# Nanobody designs against a tail assembly protein

Target, tail assembly protein: MTDEPRIYMRHARALGYCSRGSERLAERVGITYQQFLQEGYPVSLAMQSDNPLLRRAAELALDEWNKENGNG

Starting nanobody, numbered sequentially along the chain: EVQLVESGGGLVQPGRSLTLSCAASGFDFDDKIIGWYRQAPGKQRELVAAIDDFVSAYADSVKGRFTISRDNAKNSIYLQMNSLRPEDTALYYCALWLRIGPSTPIREHIYWGQGTQVTVSS

A model of the two together, with the target as the first chain:
């Protein structure tokens, strides 16, 4: 099974994105806020966007994932 | 037609502050993302800060020192740069992201300003 890094609410919160800002972020990628909260959003898809707010969250999620997988 | 005009760049000593301004015209700001990129000689252009109606984001290298703000009434954004360092030396570009909406694929159309030079030198 291939796991890939995903953006979750903890990443948005770490960047200081409020709930409405995070809901807007989900809307910008065509998912509901509930889908985002439940499933997160793939870093691979976020990196395809030029949206700087999304890409910043993706970078944080990727850094976290790399640290975790660097230990594994 | 969208126009972005940057101002406020200059030569400053390390540890000093500078405020960049970007005045936008030709589009309303509603639902737009606006921000700053910079490009140092020999380096790729990198995000500095971006803001929309609800949130702001910063590059790690500037977090805690730089603050982006937005004045919708003046159709302008600002970058307050404190504790400047020589590595902040770059051409700073204002950028506006137009969102086409949630249809697939997600599309962003970017407008760029001319750039304003910031040089931090002892």
């Amino acid at each position: 099974m291939t796991d890939e890094p995903r953006i979750y609410m903890r990443h948005a919160r770490a960047l200081g994105y409020c709930s409405r800002g995070s809901e807007r972020l989900a809307e910008r990628v065509g998912i509901t806020y509930q889908q985002f909260l439940q499933e997160g959003y793939p870093v691979s898809l976020a990196m395809q966007s030029d949206n700087p707010l999304l890409r910043r969250a993706a970078e944080l999620a990727l850094d976290e994932w790399n640290k975790e997988n660097g230990n594994g | 037609e969208v126009q972005l005009v940057e101002s406020g760049g200059g030569l400053v000593q390390p540890g000093r502050s500078l405020t960049l301004s970007c005045a936008a015209s030709g589009f309303d700001f509603d639902d737009k993302i606006i921000g700053w990129y910079r490009q140092a000689p020999g380096k790729q252009r990198e995000l500095v800060a971006a803001i929309d109606d609800f949130v702001s984001a910063y590059a790690d290298s500037v977090k805690g020192r730089f603050t982006i703000s937005r004045d919708n009434a003046k159709n302008s954004i600002y970058l307050q740069m404190n504790s400047l360092r020589p590595e902040d030396t770059a051409l700073y570009y204002c950028a506006l992201w137009l969102r086409i909406g949630p249809s697939t694929p997600i599309r962003e159309h970017i407008y760029w300003g001319q750039g304003t030079q910031v040089t931090v030198s002892s």

All structures and binding effects described here are computational predictions, and none has been tested by experiment.

## 1. Asp31→Lys

Asp31→Lys in CDR1 left predicted binding about the same as in the starting design, which remained the reference. The aspartate had formed a salt bridge with target Arg24, whereas the lysine made a backbone hydrogen bond to target Arg28. Since even a charge reversal was tolerated, that salt bridge probably contributed little.

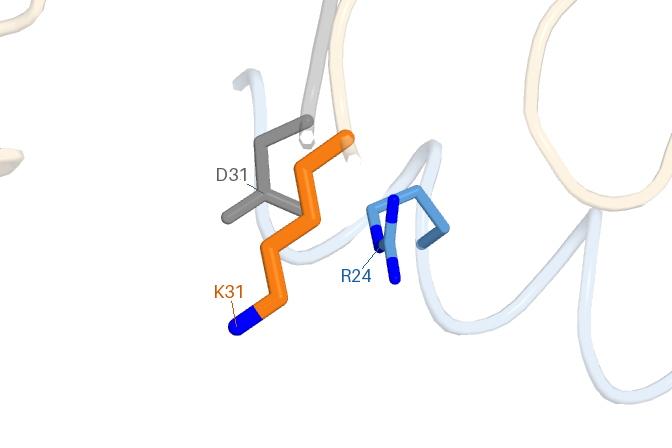
Asp31→Lys beside target Arg24, with the old side chain in gray, the new one in orange and the target in blue. These views use one predicted model apiece and draw its polar contacts as dashes; only those that persist from model to model count as bonds in the text.

## 2. Ala50→Tyr

Ala50→Tyr in CDR2 was predicted to impair binding and was not kept. The alanine had rested against target Pro52. The tyrosine variant could not be placed reliably, so its contacts were uncertain, although a large ring may simply have been too much for a site occupied by a methyl group.

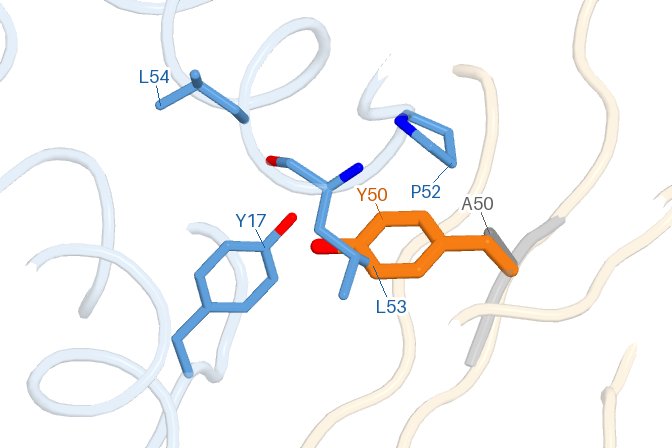
Ala50→Tyr, with the variant superimposed on the earlier pose, near target Tyr17, Pro52, Leu53 and Leu54.

## 3. Tyr58→Pro + Glu108→Tyr

With Tyr58→Pro + Glu108→Tyr, the modelled interaction got stronger, and this design became the reference. In CDR2, proline preserved the backbone hydrogen bond from position 58 to target Arg56. In CDR3, position 108 stayed peripheral, grazing target Arg28 instead of Asp50 and Asn51.

Nearby, binder Asp52 gained a hydrogen bond to target Tyr17, and packing around target Tyr17 and Leu53 was redistributed. Neither mutated residue's own contacts explained the gain, and their effects could not be separated.

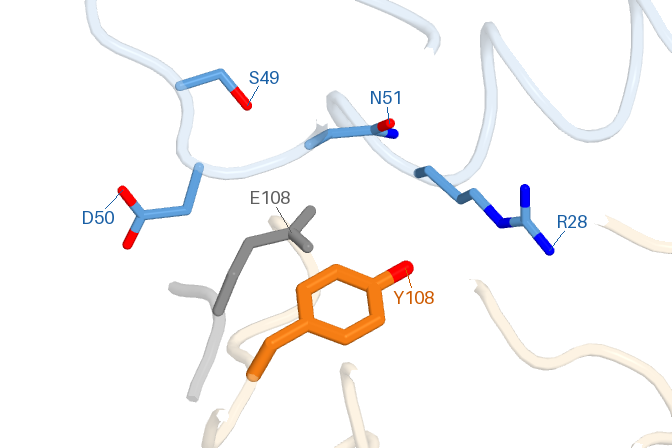
Glu108→Tyr with target Arg28, Ser49, Asp50 and Asn51.

## 4. Tyr108→Trp

Tyr108→Trp was computed to be neutral, so the tyrosine stayed. The larger ring lay against target Arg28, which tyrosine had only brushed. Aromatic rings often pair well with arginine, but the closer contact brought no evident benefit here.

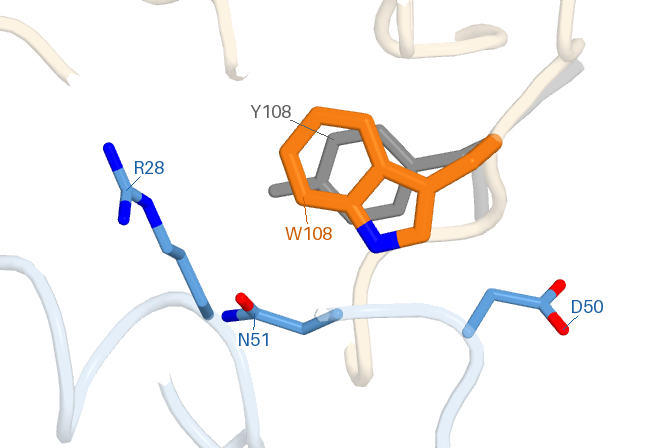
Tyr108→Trp near target Arg28, Asp50 and Asn51.

## 5. Thr104→Ile

The CDR3 mutation Thr104→Ile was expected to leave affinity essentially unchanged and was not carried forward. Threonine had skimmed target Gly30, and isoleucine made only glancing contact with target Glu27, Val29 and Gly30. The added hydrophobic surface was probably too exposed to matter.

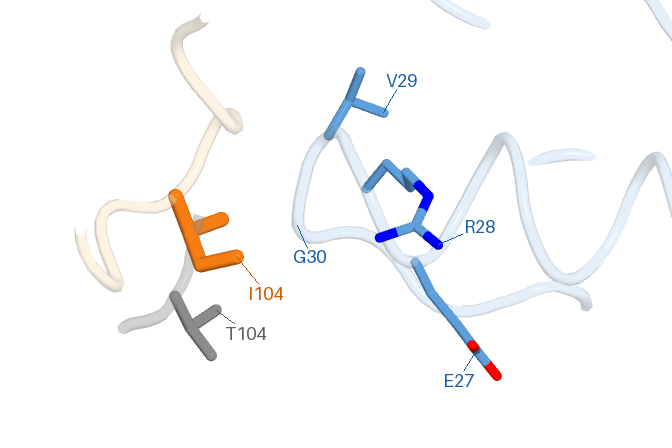
Thr104→Ile alongside target Glu27, Arg28, Val29 and Gly30.

## 6. Ala57→Asp + Pro58→Tyr

Ala57→Asp + Pro58→Tyr made no appreciable difference to the modelled interaction, and the reference stood. In place of alanine's faint contacts, Asp57 packed against target Arg56 and formed a salt bridge with it. However, position 58 lost its backbone hydrogen bond to that arginine, and binder Leu47 lost contact with it too. Gains and losses around the same target residue may have cancelled.

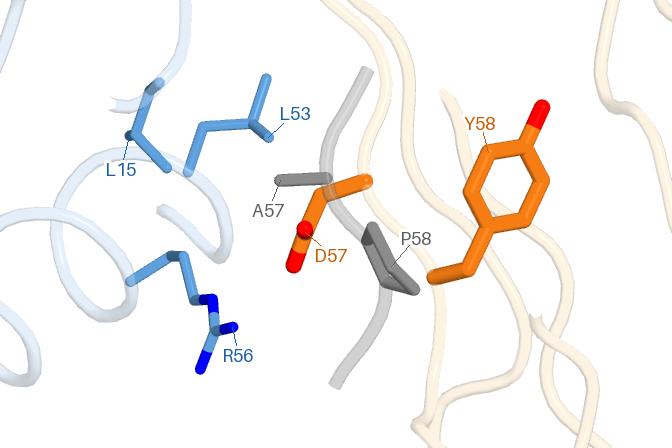
Ala57→Asp + Pro58→Tyr with target Leu15, Leu53 and Arg56.

## 7. Ala59→Asp + Ile110→Asn

The design carrying Ala59→Asp + Ile110→Asn was expected to be a weaker binder and was set aside. Ala59 in CDR2 had lightly touched target Arg56, and Ile110 in CDR3 had packed against target Asp50. Neither polar replacement held a stable contact.

Binder Arg107 and Tyr108 picked up interactions with target Asp50, but framework Leu47 came away from target Pro52 and Arg56, and binder Asp52 lost its hydrogen bond to target Tyr17. The losses plausibly outweighed the gains, though either mutation could have been responsible.

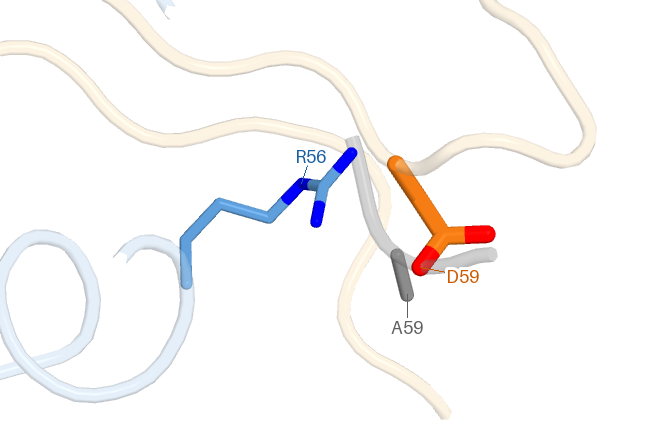
Ala59→Asp near target Arg56.

## 8. Asp31→Leu + Ile106→Pro

Predicted affinity held roughly level with Asp31→Leu + Ile106→Pro, and neither mutation was retained. Leu31 replaced salt bridges to target Arg24 and Arg28 with packing against Arg24. In CDR3, position 106 moved from target Glu27 and Arg28 to Val29, Ser49 and Leu54, adding a backbone hydrogen bond to Ser49. Losses elsewhere, including the bond from binder Pro58 to target Arg56, may have offset the new contacts.

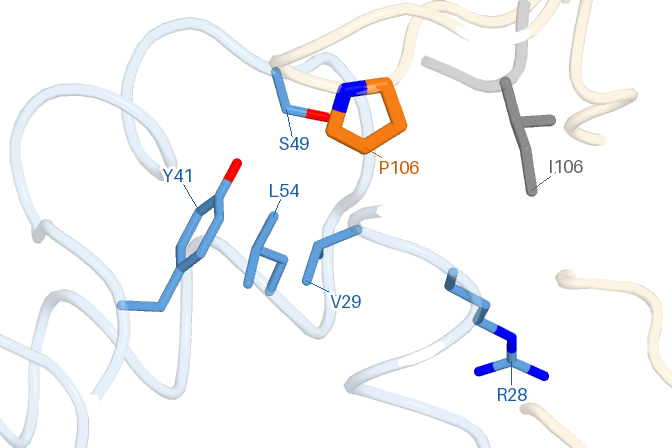
Ile106→Pro, with the old binder superimposed on the new pose, among target Arg28, Val29, Tyr41, Ser49 and Leu54.

## 9. Val55→Ile

Val55→Ile in CDR2 was predicted to improve binding and gave the next reference. Both side chains contacted target Tyr17 and Leu53, but isoleucine reached target Gly21 and Leu25 in place of Leu15 and Gly16. Its extra carbon probably filled this hydrophobic patch more fully. New interactions elsewhere may also have helped, including a backbone hydrogen bond from binder Tyr108 to target Asp50.

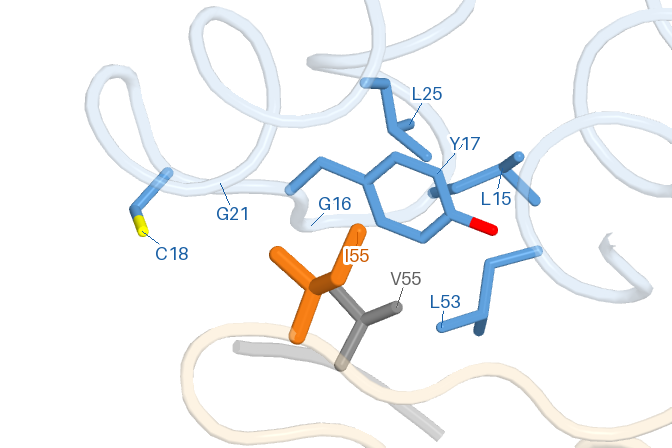
Val55→Ile among target Leu15, Gly16, Tyr17, Gly21, Leu25 and Leu53.

## 10. Arg99→Pro

Arg99→Pro in CDR3 was expected to enhance affinity and was carried into the reference. The arginine had sat close to target Arg28, putting positive charges together, while proline made no lasting target contact. Relief of that repulsion was a likely reason, perhaps aided by a stiffer loop. Binder Ile33 also regained contact with target Arg28, and binder Ile106 settled against target Val29 and Gln48.

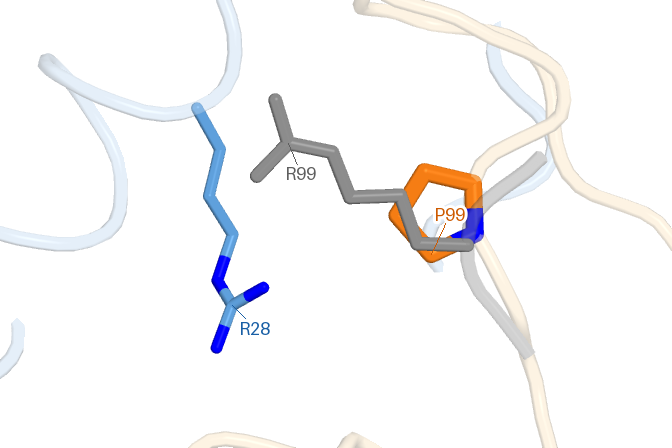
Arg99→Pro beside target Arg28.

## 11. Asp52→Glu

Asp52→Glu in CDR2 was computed to be unfavorable, and aspartate was retained. Glutamate still touched target Leu53 but lost the salt bridge to target Arg28. A new bridge from binder Asp53 to target Arg24 apparently did not compensate. With the charge unchanged, the result suggested that side-chain length mattered in placing the carboxylate.

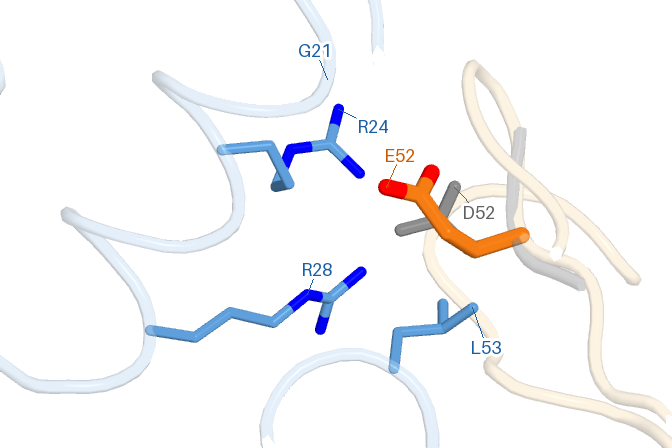
Asp52→Glu with target Gly21, Arg24, Arg28 and Leu53.

## 12. Ala57→Val

The modelled interaction got weaker with Ala57→Val, which was dropped. Valine kept alanine's contacts with target Tyr17 and Arg56 and added Leu53. Meanwhile, binder Ala50 lost contact with that leucine, and the salt bridges to target Arg24 and Arg28 passed from binder Asp31 to Asp53. The branched side chain may have nudged CDR2 out of a better fit.

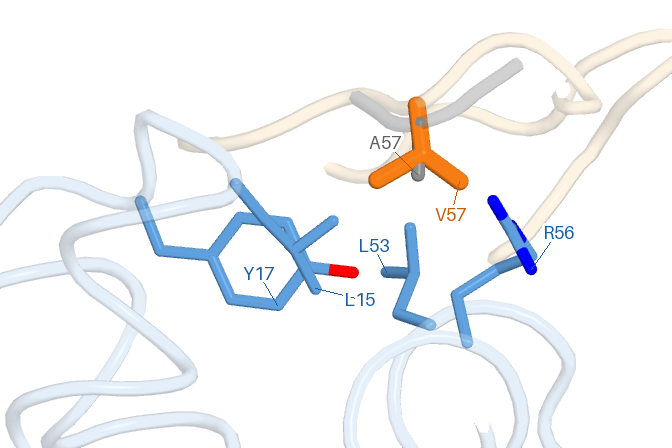
Ala57→Val among target Leu15, Tyr17, Leu53 and Arg56.

## 13. Ile106→Gly + Tyr108→Glu

Together, Ile106→Gly + Tyr108→Glu were expected to reduce affinity, leaving the reference unchanged. Glycine kept the backbone hydrogen bonds to target Ser49 and Asp50 and added another to Arg28, but gave up packing against Val29, Gln48 and Ser49. Glu108 lost contact with target Asn51 and formed a salt bridge with target Arg28, while binder Asp52 lost its own bridge to that arginine. Reduced packing and competition for the arginine were both plausible causes.

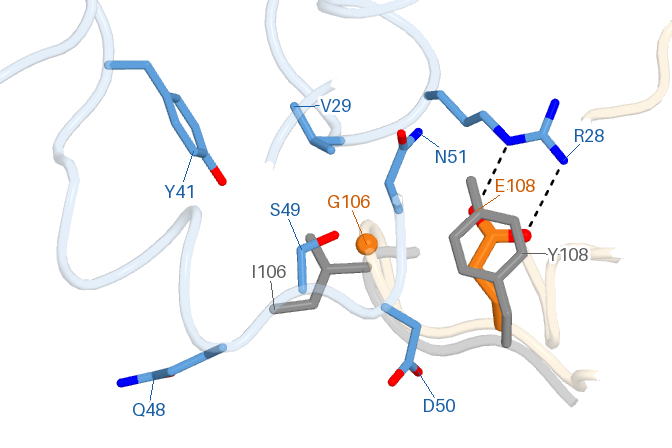
Ile106→Gly + Tyr108→Glu with target Arg28, Val29, Gln48, Ser49, Asp50 and Asn51.

## 14. Pro58→Tyr + Ile106→Leu

Pro58→Tyr + Ile106→Leu was expected to yield a stronger binder, and the design became the reference. Tyr58 made the same backbone hydrogen bond to target Arg56 as proline had. Leu106 preserved the backbone bonds to target Ser49 and Asp50 and the packing against Val29 and Ser49, while reaching Leu45 instead of Gln48. Binder Pro105 also met target Val29. A better hydrophobic fit for leucine was a reasonable explanation, but neither mutation was tried alone.

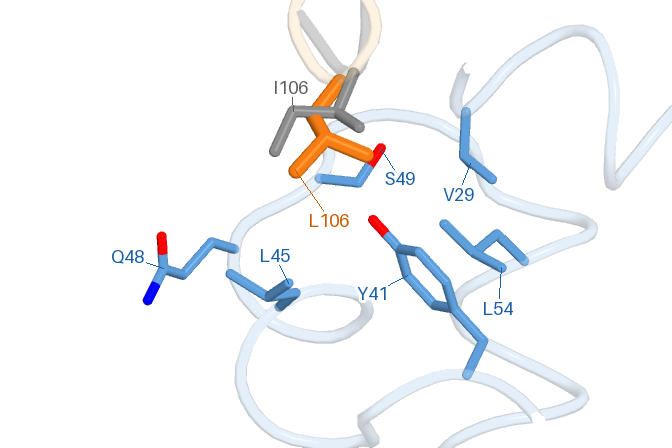
Ile106→Leu among target Val29, Tyr41, Leu45, Gln48, Ser49 and Leu54.

## 15. Ile110→Arg

Ile110→Arg had no clear effect on predicted binding and was not adopted. Arginine turned a marginal contact with target Asp50 into a salt bridge, while binder Leu106 lost contact with target Leu45. Binder Arg107 already paired with that aspartate, so another positive charge may have had little to add.

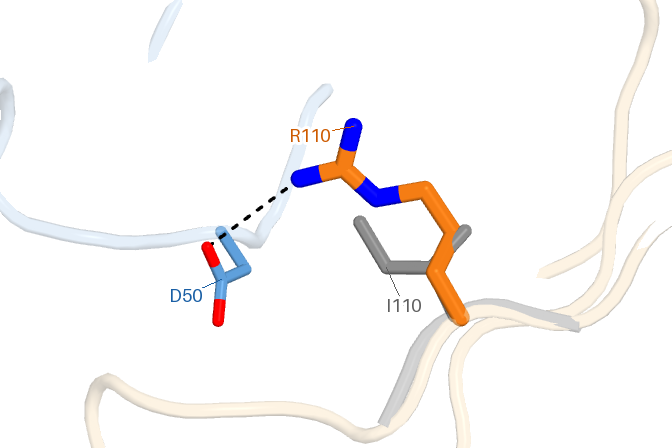
Ile110→Arg beside target Asp50.

## 16. Ala50→Tyr

Applied to the current reference, Ala50→Tyr was predicted to impair binding severely and was rejected. Where alanine had simply rested on target Pro52, tyrosine packed against Pro52 and Leu53 and hydrogen-bonded to target Tyr17 and the Pro52 backbone.

The surrounding interface suffered, however. Binder Leu47 left target Pro52, binder Asp52 left target Leu53, and binder Asp31 lost its salt bridge to target Arg28. The ring probably made its own contacts by displacing its neighbors, consistent with design 2.

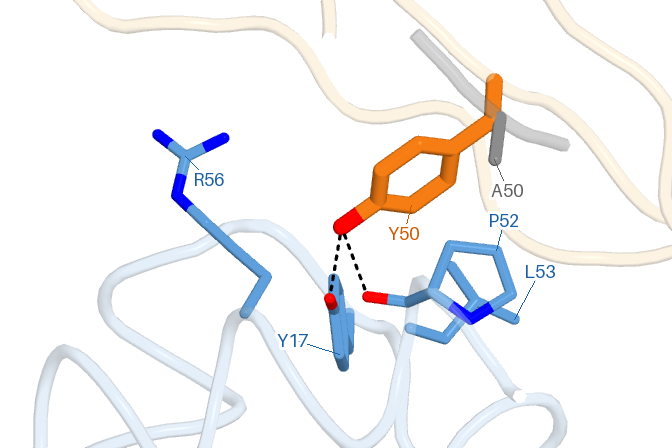
Ala50→Tyr with target Tyr17, Pro52, Leu53 and Arg56.

## 17. Pro105→Glu + Tyr108→His

The CDR3 pair Pro105→Glu + Tyr108→His was computed to be unfavorable and was not kept. Glu105 exchanged proline's packing against target Val29 for salt bridges to target Arg24 and Arg28, plus packing and a backbone hydrogen bond with Arg28. His108 retained tyrosine's contacts with target Asp50 and Asn51 and added a hydrogen bond to Asp50.

At the same time, binder Leu106 lost target Leu45, and binder Arg107 lost its salt bridge to target Asp50. The new polar contacts may have drawn the loop out of a better arrangement, though the cost could not be assigned to either mutation.

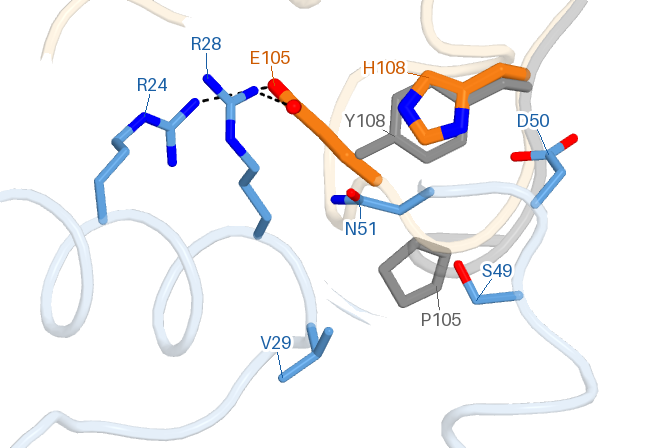
Pro105→Glu + Tyr108→His with target Arg24, Arg28, Val29, Ser49, Asp50 and Asn51.

## The final design and what the predictions favor

Design 14 was the best overall and was expected to be a much stronger binder than the starting nanobody. It carried Val55→Ile + Arg99→Pro + Ile106→Leu + Glu108→Tyr, with position 58 back at tyrosine, and its interface was modelled with confidence.

Final sequence: EVQLVESGGGLVQPGRSLTLSCAASGFDFDDKIIGWYRQAPGKQRELVAAIDDFISAYADSVKGRFTISRDNAKNSIYLQMNSLRPEDTALYYCALWLPIGPSTPLRYHIYWGQGTQVTVSS

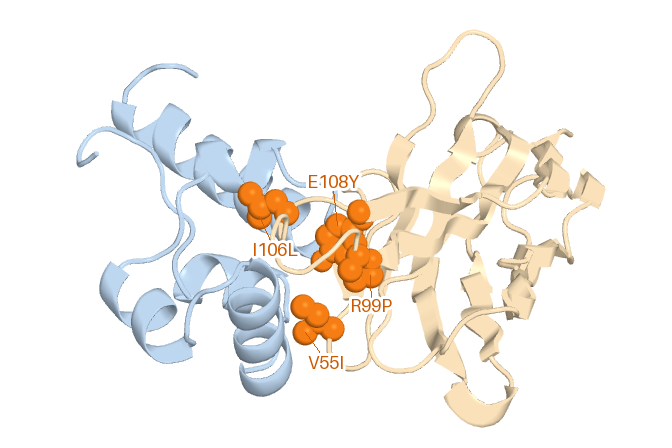
The final complex, with the target in pale blue, the binder in pale orange and side chains that differ from the start as orange spheres.

The predictions favor a binder that fits closely around target Pro52 and Leu53, using Ile33, Leu47, Ala50 and Trp97. They favor aliphatic side chains of the right shape on either side: Ile55 against target Tyr17, Gly21 and Leu53, and probably Leu106 against target Val29 and Leu45. Binder Phe54 covers target Arg20, Gly21 and Arg24, although it was never varied, and neither were Ile33, Leu47 or Trp97.

Near target Arg28, the models prefer a short acidic side chain at binder position 52 and proline over arginine at 99, while the charge at 31 appears dispensable. Target Arg56 is held by binder Asp60 and the backbone at 58, and target Asp50 by binder Trp97, Arg107 and the backbone at 106 and 108.

The predictions argue against a bulky ring at binder position 50, valine at 57, a longer acid at 52, and trading CDR3 packing for polar contacts. Designs that added salt bridges at 57, 105, 108 or 110 brought no predicted gain, so a new contact is best judged together with whatever it displaces.